# Editing a minibinder against a cyanobacterial protein

The target is a putative restriction endonuclease domain-containing protein from Cyanophyceae.

Target sequence: MNTLVADKLCSFEDYLQYDDGSANRYELVNGKLEVMNPPRLEHFLIARFLEKALESEINRKSLEWICFKDAGIRTGPQKSRLADICVVTLEQAQELTQKSLVFQTPPLLVVEVVSPESVNRDYRYKRSEYAAAEIVEYWIVDPILNKLSILRLEEGFYEETVLTASQPIVSQVFPELTLTVDQVLAAGNLGA

Starting binder sequence: SVLERAAPAVREIYERHKDKYPEAAARGYAFFERLVAANSPDLDWELELLVEEMRVDFANREWR

Co-folded model of the target and the binder:
Amino acid sequence: MNTLVADKLCSFEDYLQYDDGSANRYELVNGKLEVMNPPRLEHFLIARFLEKALESEINRKSLEWICFKDAGIRTGPQKSRLADICVVTLEQAQELTQKSLVFQTPPLLVVEVVSPESVNRDYRYKRSEYAAAEIVEYWIVDPILNKLSILRLEEGFYEETVLTASQPIVSQVFPELTLTVDQVLAAGNLGA
Amino acid sequence: SVLERAAPAVREIYERHKDKYPEAAARGYAFFERLVAANSPDLDWELELLVEEMRVDFANREWR
């Protein structure tokens, strides 16, 4: 059975060079390439809103940071995830000059927007991997359950704060950010 | 039950790693004991998450 006989696993270095000629995006999960579905409209709109809001705050505070969409994050020897949004220092981004956009040092912040297909990936697998990668702040934006989870790394484990409705987003990375959960989730609706 | 699976898993991970990573192993075991004592309605989920977090953490420590 070919699933019981090892297909050659994709190394992280193979992943960085992988090109099948398609426009597909892939994650590396325990040495296997996992294709990412195109985003749903609601997911795309929320992520776009958040990227713009975080870039505006970076500029307002004159922070030497960059906000990326769909950047890679190496989370293990044969693991690389695509983050909907990540925030890194300018120095971290400069280390990747003329290289694939895959960070091997922890971003300051990662944000994932939940879709029906990503619930376990965002709440369990990415959560575990991002904690082990020492990413100090992780947001799970959930338009299905209408909540936003702020996960802050404390002594190796995430401590979760769940925010809903008109509650402000409370972030140590962006302590002056003036957004509520409702504002983030409403961005996913064109007629709202 | 999830507790019946999680308890031996946490102990096995602790015993495997306590000599090389005593602080990390102790933190994981202490967190397990805290979750069990709190006994929240979400205990099953919290235990599954903890076992996963410990496995990933120690795999990364061995890698790095």

All structures and binding changes described here are computational predictions, not experimental observations.

## Candidate 1

Problem: How does the starting binder respond to p.Arg27Tyr in helix 2, with p.Glu52Asn and p.Val56Ser in helix 3?

Solution: Predicted affinity falls. Originally, binder Arg27 hydrogen-bonds to the backbone of target Glu155, Glu52 makes only glancing contact, and Val56 rests against target Ser128, Glu129 and Ala132. The candidate cannot be placed reliably, so its new contacts are unknown. The starting binder remains the current lead.

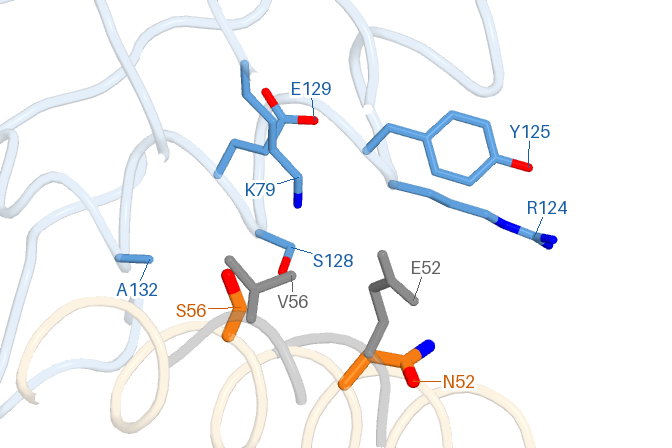
Edits p.Val56Ser and p.Glu52Asn, with old side chains in gray, new ones in orange, and target residues including Tyr125, Ser128 and Glu129 in blue. Dashes in these pictures mark polar contacts in a single prediction; only those that persist from model to model count as bonds in the text.

## Candidate 2

Problem: What happens when helix 3 receives p.Leu50Trp, p.Glu52Tyr and p.Glu53Ser?

Solution: The candidate is predicted to bind better and becomes the current lead. Binder Trp50 touches target Phe157, as leucine did. Binder Tyr52 hydrogen-bonds to target Lys79 and Glu129 and lies against Tyr125, Ser128 and Glu129. Binder Ser53 gives up glutamate's salt bridge with target Arg127 for a hydrogen bond to Ser128, while binder Asn60 gains one to the backbone of target Ala132. This comparison alone cannot credit any single edit.

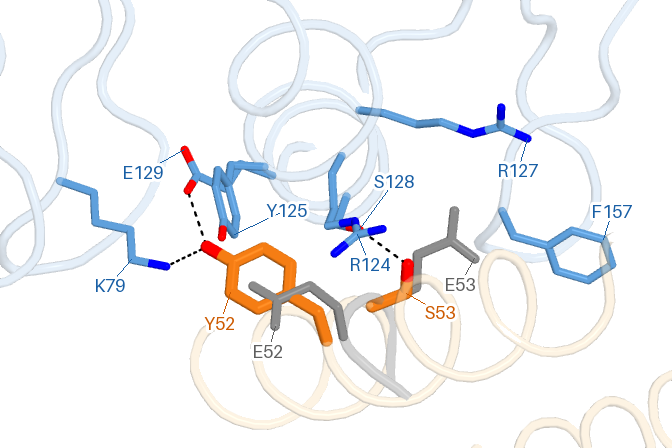
Edits p.Glu52Tyr and p.Glu53Ser beside target Lys79, Tyr125, Arg127, Ser128 and Glu129.

## Candidate 3

Problem: What follows from p.Val56Met and p.Asp57His in helix 3, plus p.Arg64His at the binder's tail?

Solution: By the model, binding is less likely, so the current lead stands. Binder Met56 touches target Lys79 and Ser128 but loses valine's contacts with Glu129 and Ala132, and binder Tyr52 stops packing against target Glu129. Binder His57 gains contact with target Gly156 and Phe157, including a backbone hydrogen bond, while His64 has no stable partner. Binder Arg27 also gains a salt bridge with target Glu155. New contacts need not add up to an improvement.

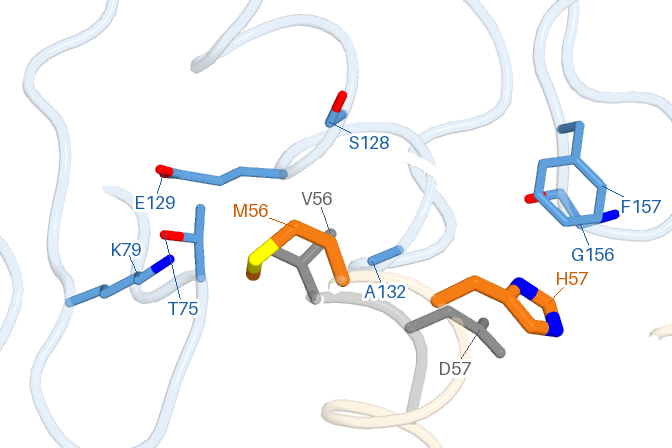
Edits p.Val56Met and p.Asp57His with target Lys79, Ser128, Gly156 and Phe157.

## Candidate 4

Problem: What does p.Tyr52Glu, restoring the starting residue in helix 3, do by itself?

Solution: Predicted affinity rises, making this the current lead. Binder Glu52 keeps contact with target Tyr125 but loses tyrosine's hydrogen bonds. Binder Met54 now reaches target Phe157, and Asn60 loses its bond to target Ala132. These contacts do not readily explain the gain, though a negative charge may suit nearby target Lys79 and Arg124. The advantage over the start now rests on Trp50, Ser53 or both.

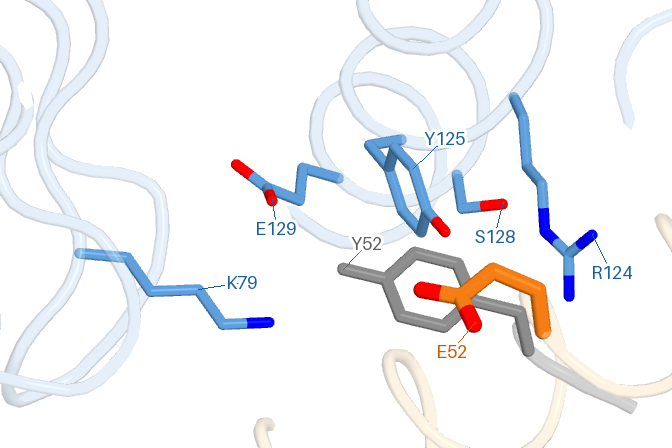
Edit p.Tyr52Glu among target Lys79, Arg124, Tyr125, Ser128 and Glu129.

## Candidate 5

Problem: How do p.Arg27Pro in helix 2 and p.Glu48Ser in helix 3 fare?

Solution: Predicted affinity falls sharply, and neither edit is kept. In the current lead, Arg27 touches target Glu155 and Glu48 forms a salt bridge with target Arg124. No dependable complex emerges for the candidate. Proline may disturb the helix, and serine cannot supply the charge for the bridge.

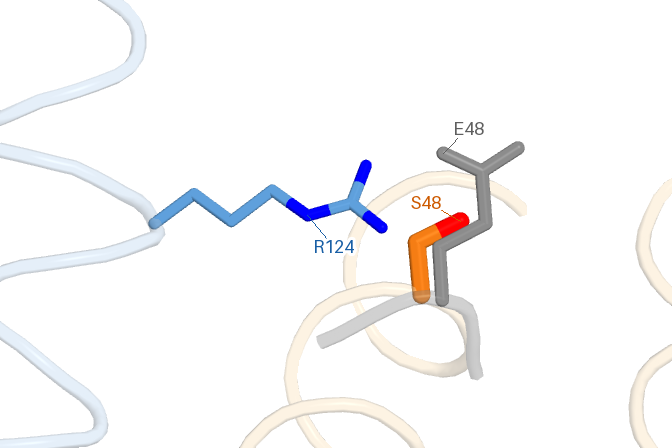
Edit p.Glu48Ser with target Arg124, overlaid on the current lead's pose.

## Candidate 6

Problem: What is the effect of p.Arg27Tyr and p.Phe31Trp in helix 2, with p.Val56Ile in helix 3?

Solution: The candidate is predicted to bind far worse and is set aside. The current lead sets Arg27 against target Glu155, Phe31 against target Phe157, and Val56 against target Ser128 and Glu129. Extra bulk at 31 or 56 might crowd these contacts, but the modelled placement is too uncertain to tell.

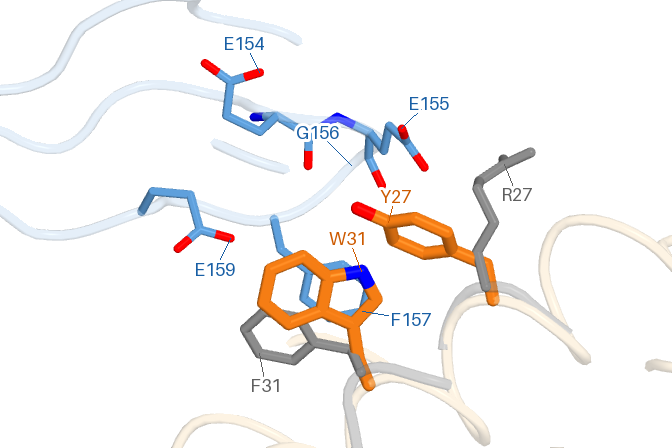
Edits p.Phe31Trp and p.Arg27Tyr near target Glu155, Phe157 and Glu159, overlaid on the current lead's pose.

## Candidate 7

Problem: How does p.Ser53Gln, a longer polar side chain in helix 3, change the prediction?

Solution: Binding becomes far less likely by the model, so Ser53 stays. Serine hydrogen-bonds to target Ser128, whereas glutamine instead touches target Ala131 and bonds to the backbone of Gly156. The salt bridge from binder Arg34 to target Glu159 disappears, as does packing by binder Met54 on target Phe157 and binder Val56 on target Ser128. A small residue at 53 probably lets the helix seat closely.

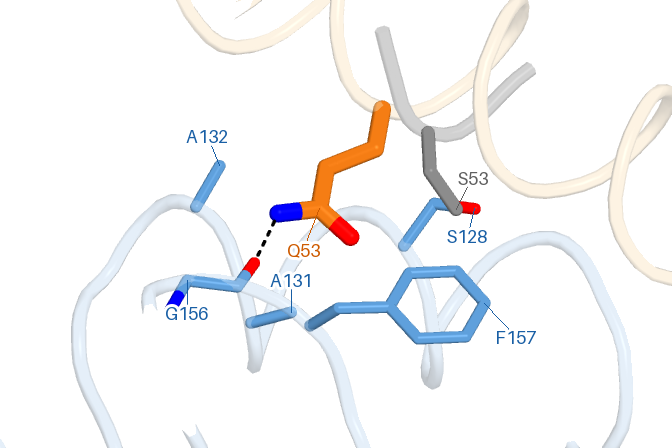
Edit p.Ser53Gln with target Ser128, Ala131, Gly156 and Phe157.

## Candidate 8

Problem: What comes of p.Met54Val, p.Val56Tyr and p.Asn60Val along helix 3?

Solution: Predicted affinity falls steeply, leaving the current lead unchanged. There, Met54 touches target Phe157, Val56 meets target Ser128 and Glu129, and Asn60 hydrogen-bonds to the backbone of target Thr75. The new arrangement is unresolved. Shorter reach at 54, bulk at 56 and a nonpolar side chain at 60 are all possible causes.

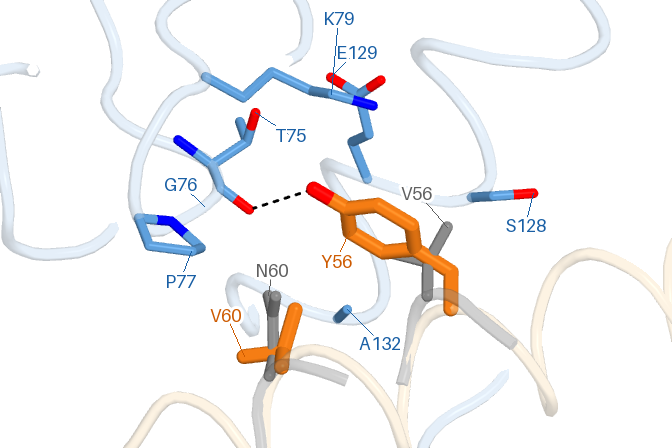
Edits p.Val56Tyr and p.Asn60Val near target Thr75, Ser128, Glu129 and Ala132.

## Candidate 9

Problem: What if p.Arg27Tyr accompanies p.Asn60Asp in helix 3 and p.Arg64Met in the tail?

Solution: The candidate is predicted to bind much worse and is dropped. The edits replace the binder's partners for target Glu155 and Thr75, along with Arg64, which only grazes target Ala132 and Glu134. No trustworthy structure results. Aspartate's side chain cannot donate a hydrogen bond as asparagine's can, which may matter at target Thr75.

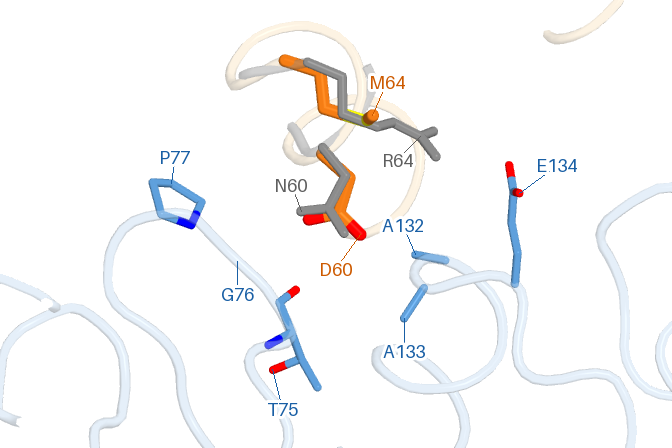
Edits p.Asn60Asp and p.Arg64Met near target Thr75, Ala132 and Glu134, overlaid on the current lead's pose.

## Candidate 10

Problem: How does the binder respond to p.Phe31Tyr, p.Val56Ile and p.Asp57His?

Solution: It is much less likely to bind, by the model, and the current lead stays. Before editing, binder Phe31 meets target Phe157, Val56 meets target Ser128 and Glu129, and Asp57 skims target Ala132. The new contacts are uncertain. Each replacement of Val56 so far accompanies a decline, but none is tested alone.

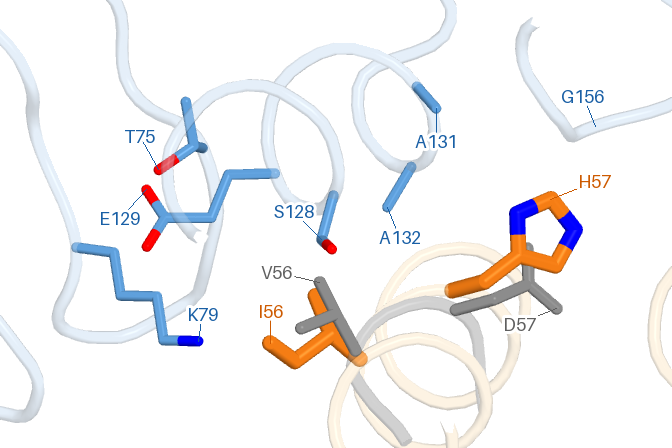
Edits p.Val56Ile and p.Asp57His with target Ser128, Glu129, Ala132 and Gly156.

## Candidate 11

Problem: What does pairing p.Arg27Pro with p.Arg64Met do?

Solution: Predicted affinity falls a long way, and both edits are discarded. The model finds no convincing placement. Since binder Arg64 has only marginal contact, the likelier cause is proline, which removes the arginine lying against target Glu155 and may distort helix 2. The pair does not isolate that effect.

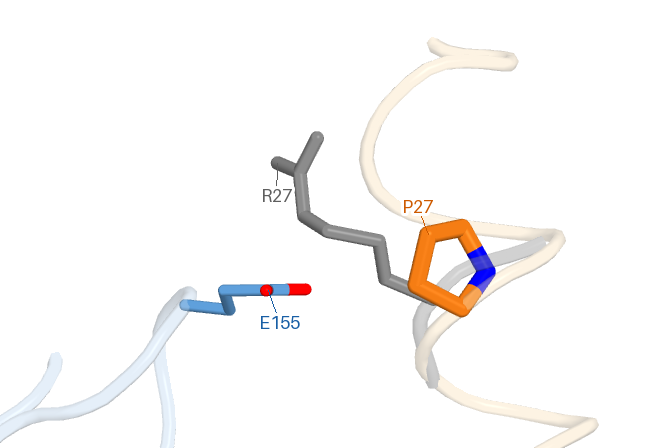
Edit p.Arg27Pro beside target Glu155, overlaid on the current lead's pose.

## Candidate 12

Problem: What happens when p.Leu49Glu and p.Val56Glu add negative charges to helix 3?

Solution: The candidate is predicted to bind far worse and is not kept. In the current lead, Leu49 lies against target Arg124 and Arg127, and Val56 against target Ser128 and Glu129. The edited binder sits differently, with Glu49 just brushing target Tyr125 and Glu56 target Asn30. Nonpolar packing seems preferable here, even beside arginines, whose long stems offer hydrocarbon surface.

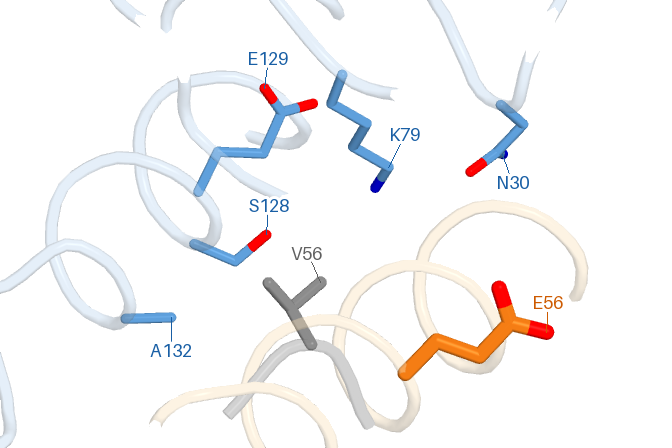
Edit p.Val56Glu with target Asn30, Ser128, Glu129 and Ala132.

## Candidate 13

Problem: How do p.Glu48Asp and p.Glu52Gly in helix 3 affect the design?

Solution: Modelled affinity falls greatly, so both glutamates stay. Binder Glu48 normally pairs with target Arg124, and Glu52 rests on target Tyr125. With no reliable new structure, one can only infer that aspartate may be too short, or that glycine removes packing and loosens the helix.

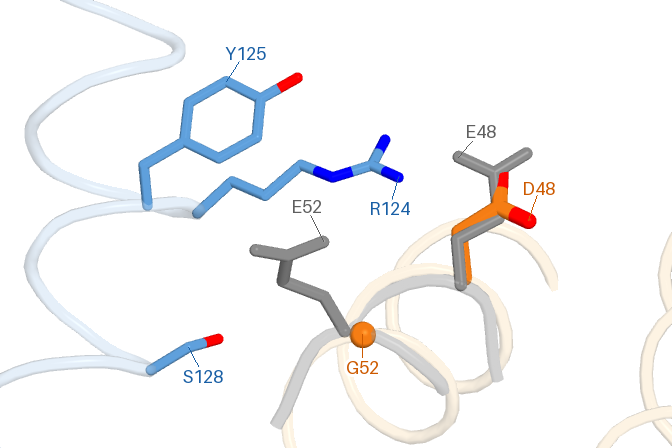
Edits p.Glu52Gly and p.Glu48Asp near target Arg124, Tyr125 and Ser128, overlaid on the current lead's pose.

## Candidate 14

Problem: What results from p.Arg34Asp in helix 2 together with p.Glu52Ser?

Solution: The model makes binding far less likely, and the current lead holds. Aspartate reverses the charge of binder Arg34, the salt-bridge partner of target Glu159, while serine shortens the side chain touching target Tyr125. Either could contribute, as the candidate's position on the target is unclear.

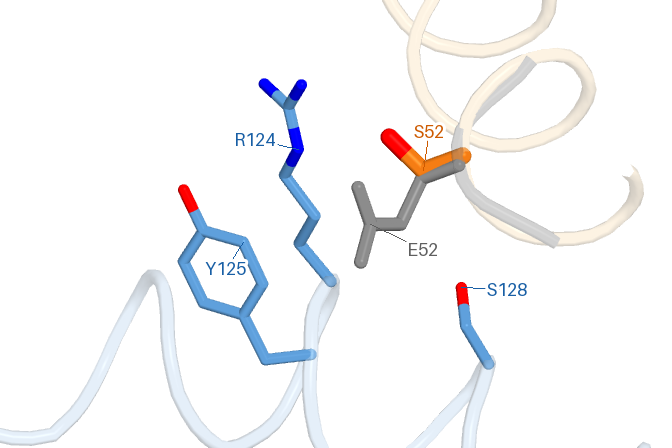
Edit p.Glu52Ser near target Arg124, Tyr125 and Ser128, overlaid on the current lead's pose.

## Candidate 15

Problem: What does the charge reversal p.Glu52Lys do alone?

Solution: Predicted affinity falls sharply, so Glu52 is retained. Glutamate rests on target Tyr125, whereas the lysine candidate has no well-defined placement. Repulsion from target Lys79 and Arg124 is plausible, and would fit the order of glutamate, then neutral tyrosine, then lysine.

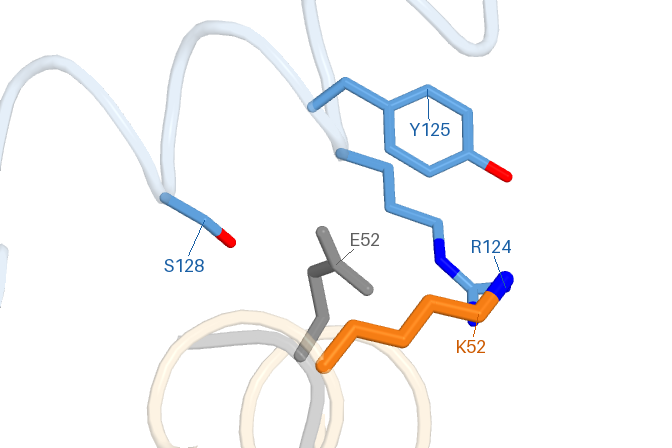
Edit p.Glu52Lys near target Arg124, Tyr125 and Ser128, overlaid on the current lead's pose.

## Candidate 16

Problem: How do p.Phe31Arg in helix 2 and p.Trp50Leu in helix 3 fare?

Solution: The candidate is predicted to bind better and becomes the current lead. Both positions keep contact with target Phe157. Binder Arg31 also hydrogen-bonds to the backbone of target Tyr158 and takes over the salt bridge to target Glu159 from binder Arg34. Binder Arg27 regains its bond to the backbone of target Glu155, and Ser53 now touches target Phe157. These gains may outweigh Arg31's closeness to the positive target Arg127, though the two edits' effects cannot be separated.

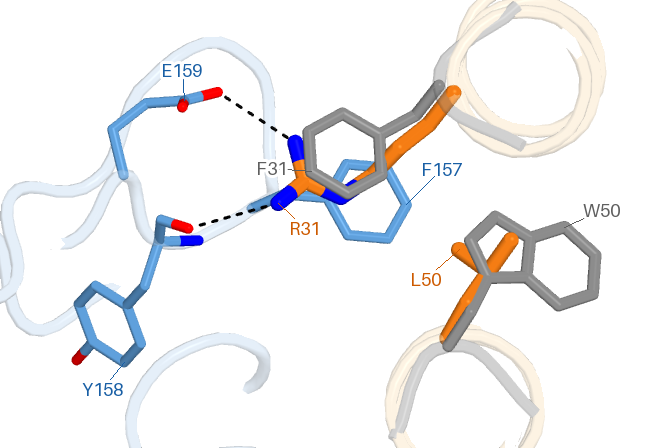
Edits p.Phe31Arg and p.Trp50Leu with target Phe157, Tyr158 and Glu159.

## What the target wants from a binder

Candidate 16 is the best design overall. It differs from the start only by p.Phe31Arg and p.Glu53Ser, yet is predicted to bind far better.

Final binder sequence: SVLERAAPAVREIYERHKDKYPEAAARGYARFERLVAANSPDLDWELELLVESMRVDFANREWR

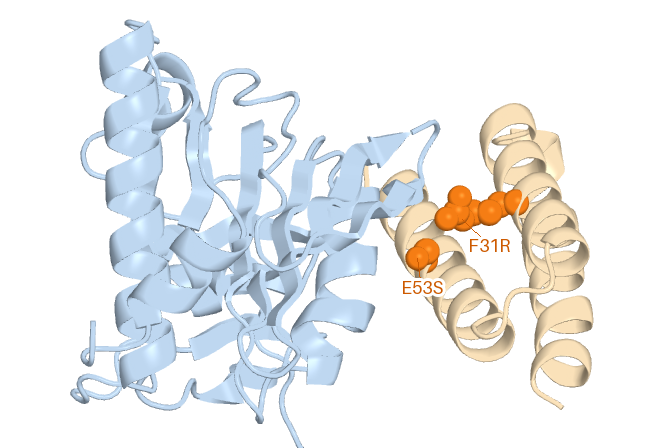
The whole final complex, with the target in pale blue, the binder in pale orange, and side chains that differ from the start as orange spheres.

Along the target's helix, the predictions favor binder glutamates at 48 and 52, meeting target Arg124 and Tyr125, and a small serine at 53, bonding to target Ser128. Nonpolar binder Trp45, Leu49 and Val56 cover the target stretch from Tyr123 to Ala132.

Target Phe157 is surrounded by binder Arg31, Leu50, Ser53 and Met54, with arginine offering both packing and a charge for target Glu159. At the edges, binder Arg27 and Asn60 hydrogen-bond to the target backbone at Glu155 and Thr75, and binder Trp63 lies over target Arg74, Gly76 and Pro77. Neither Trp45 nor Trp63 is varied, so their roles rest on modelled contacts alone.

The predictions argue most directly against lysine at 52 and glutamine at 53. With less certainty, because the edits come in groups, they also disfavor proline or tyrosine at 27, shortening Glu48, placing an acid at 34 or 49, and replacing Val56 or Asn60.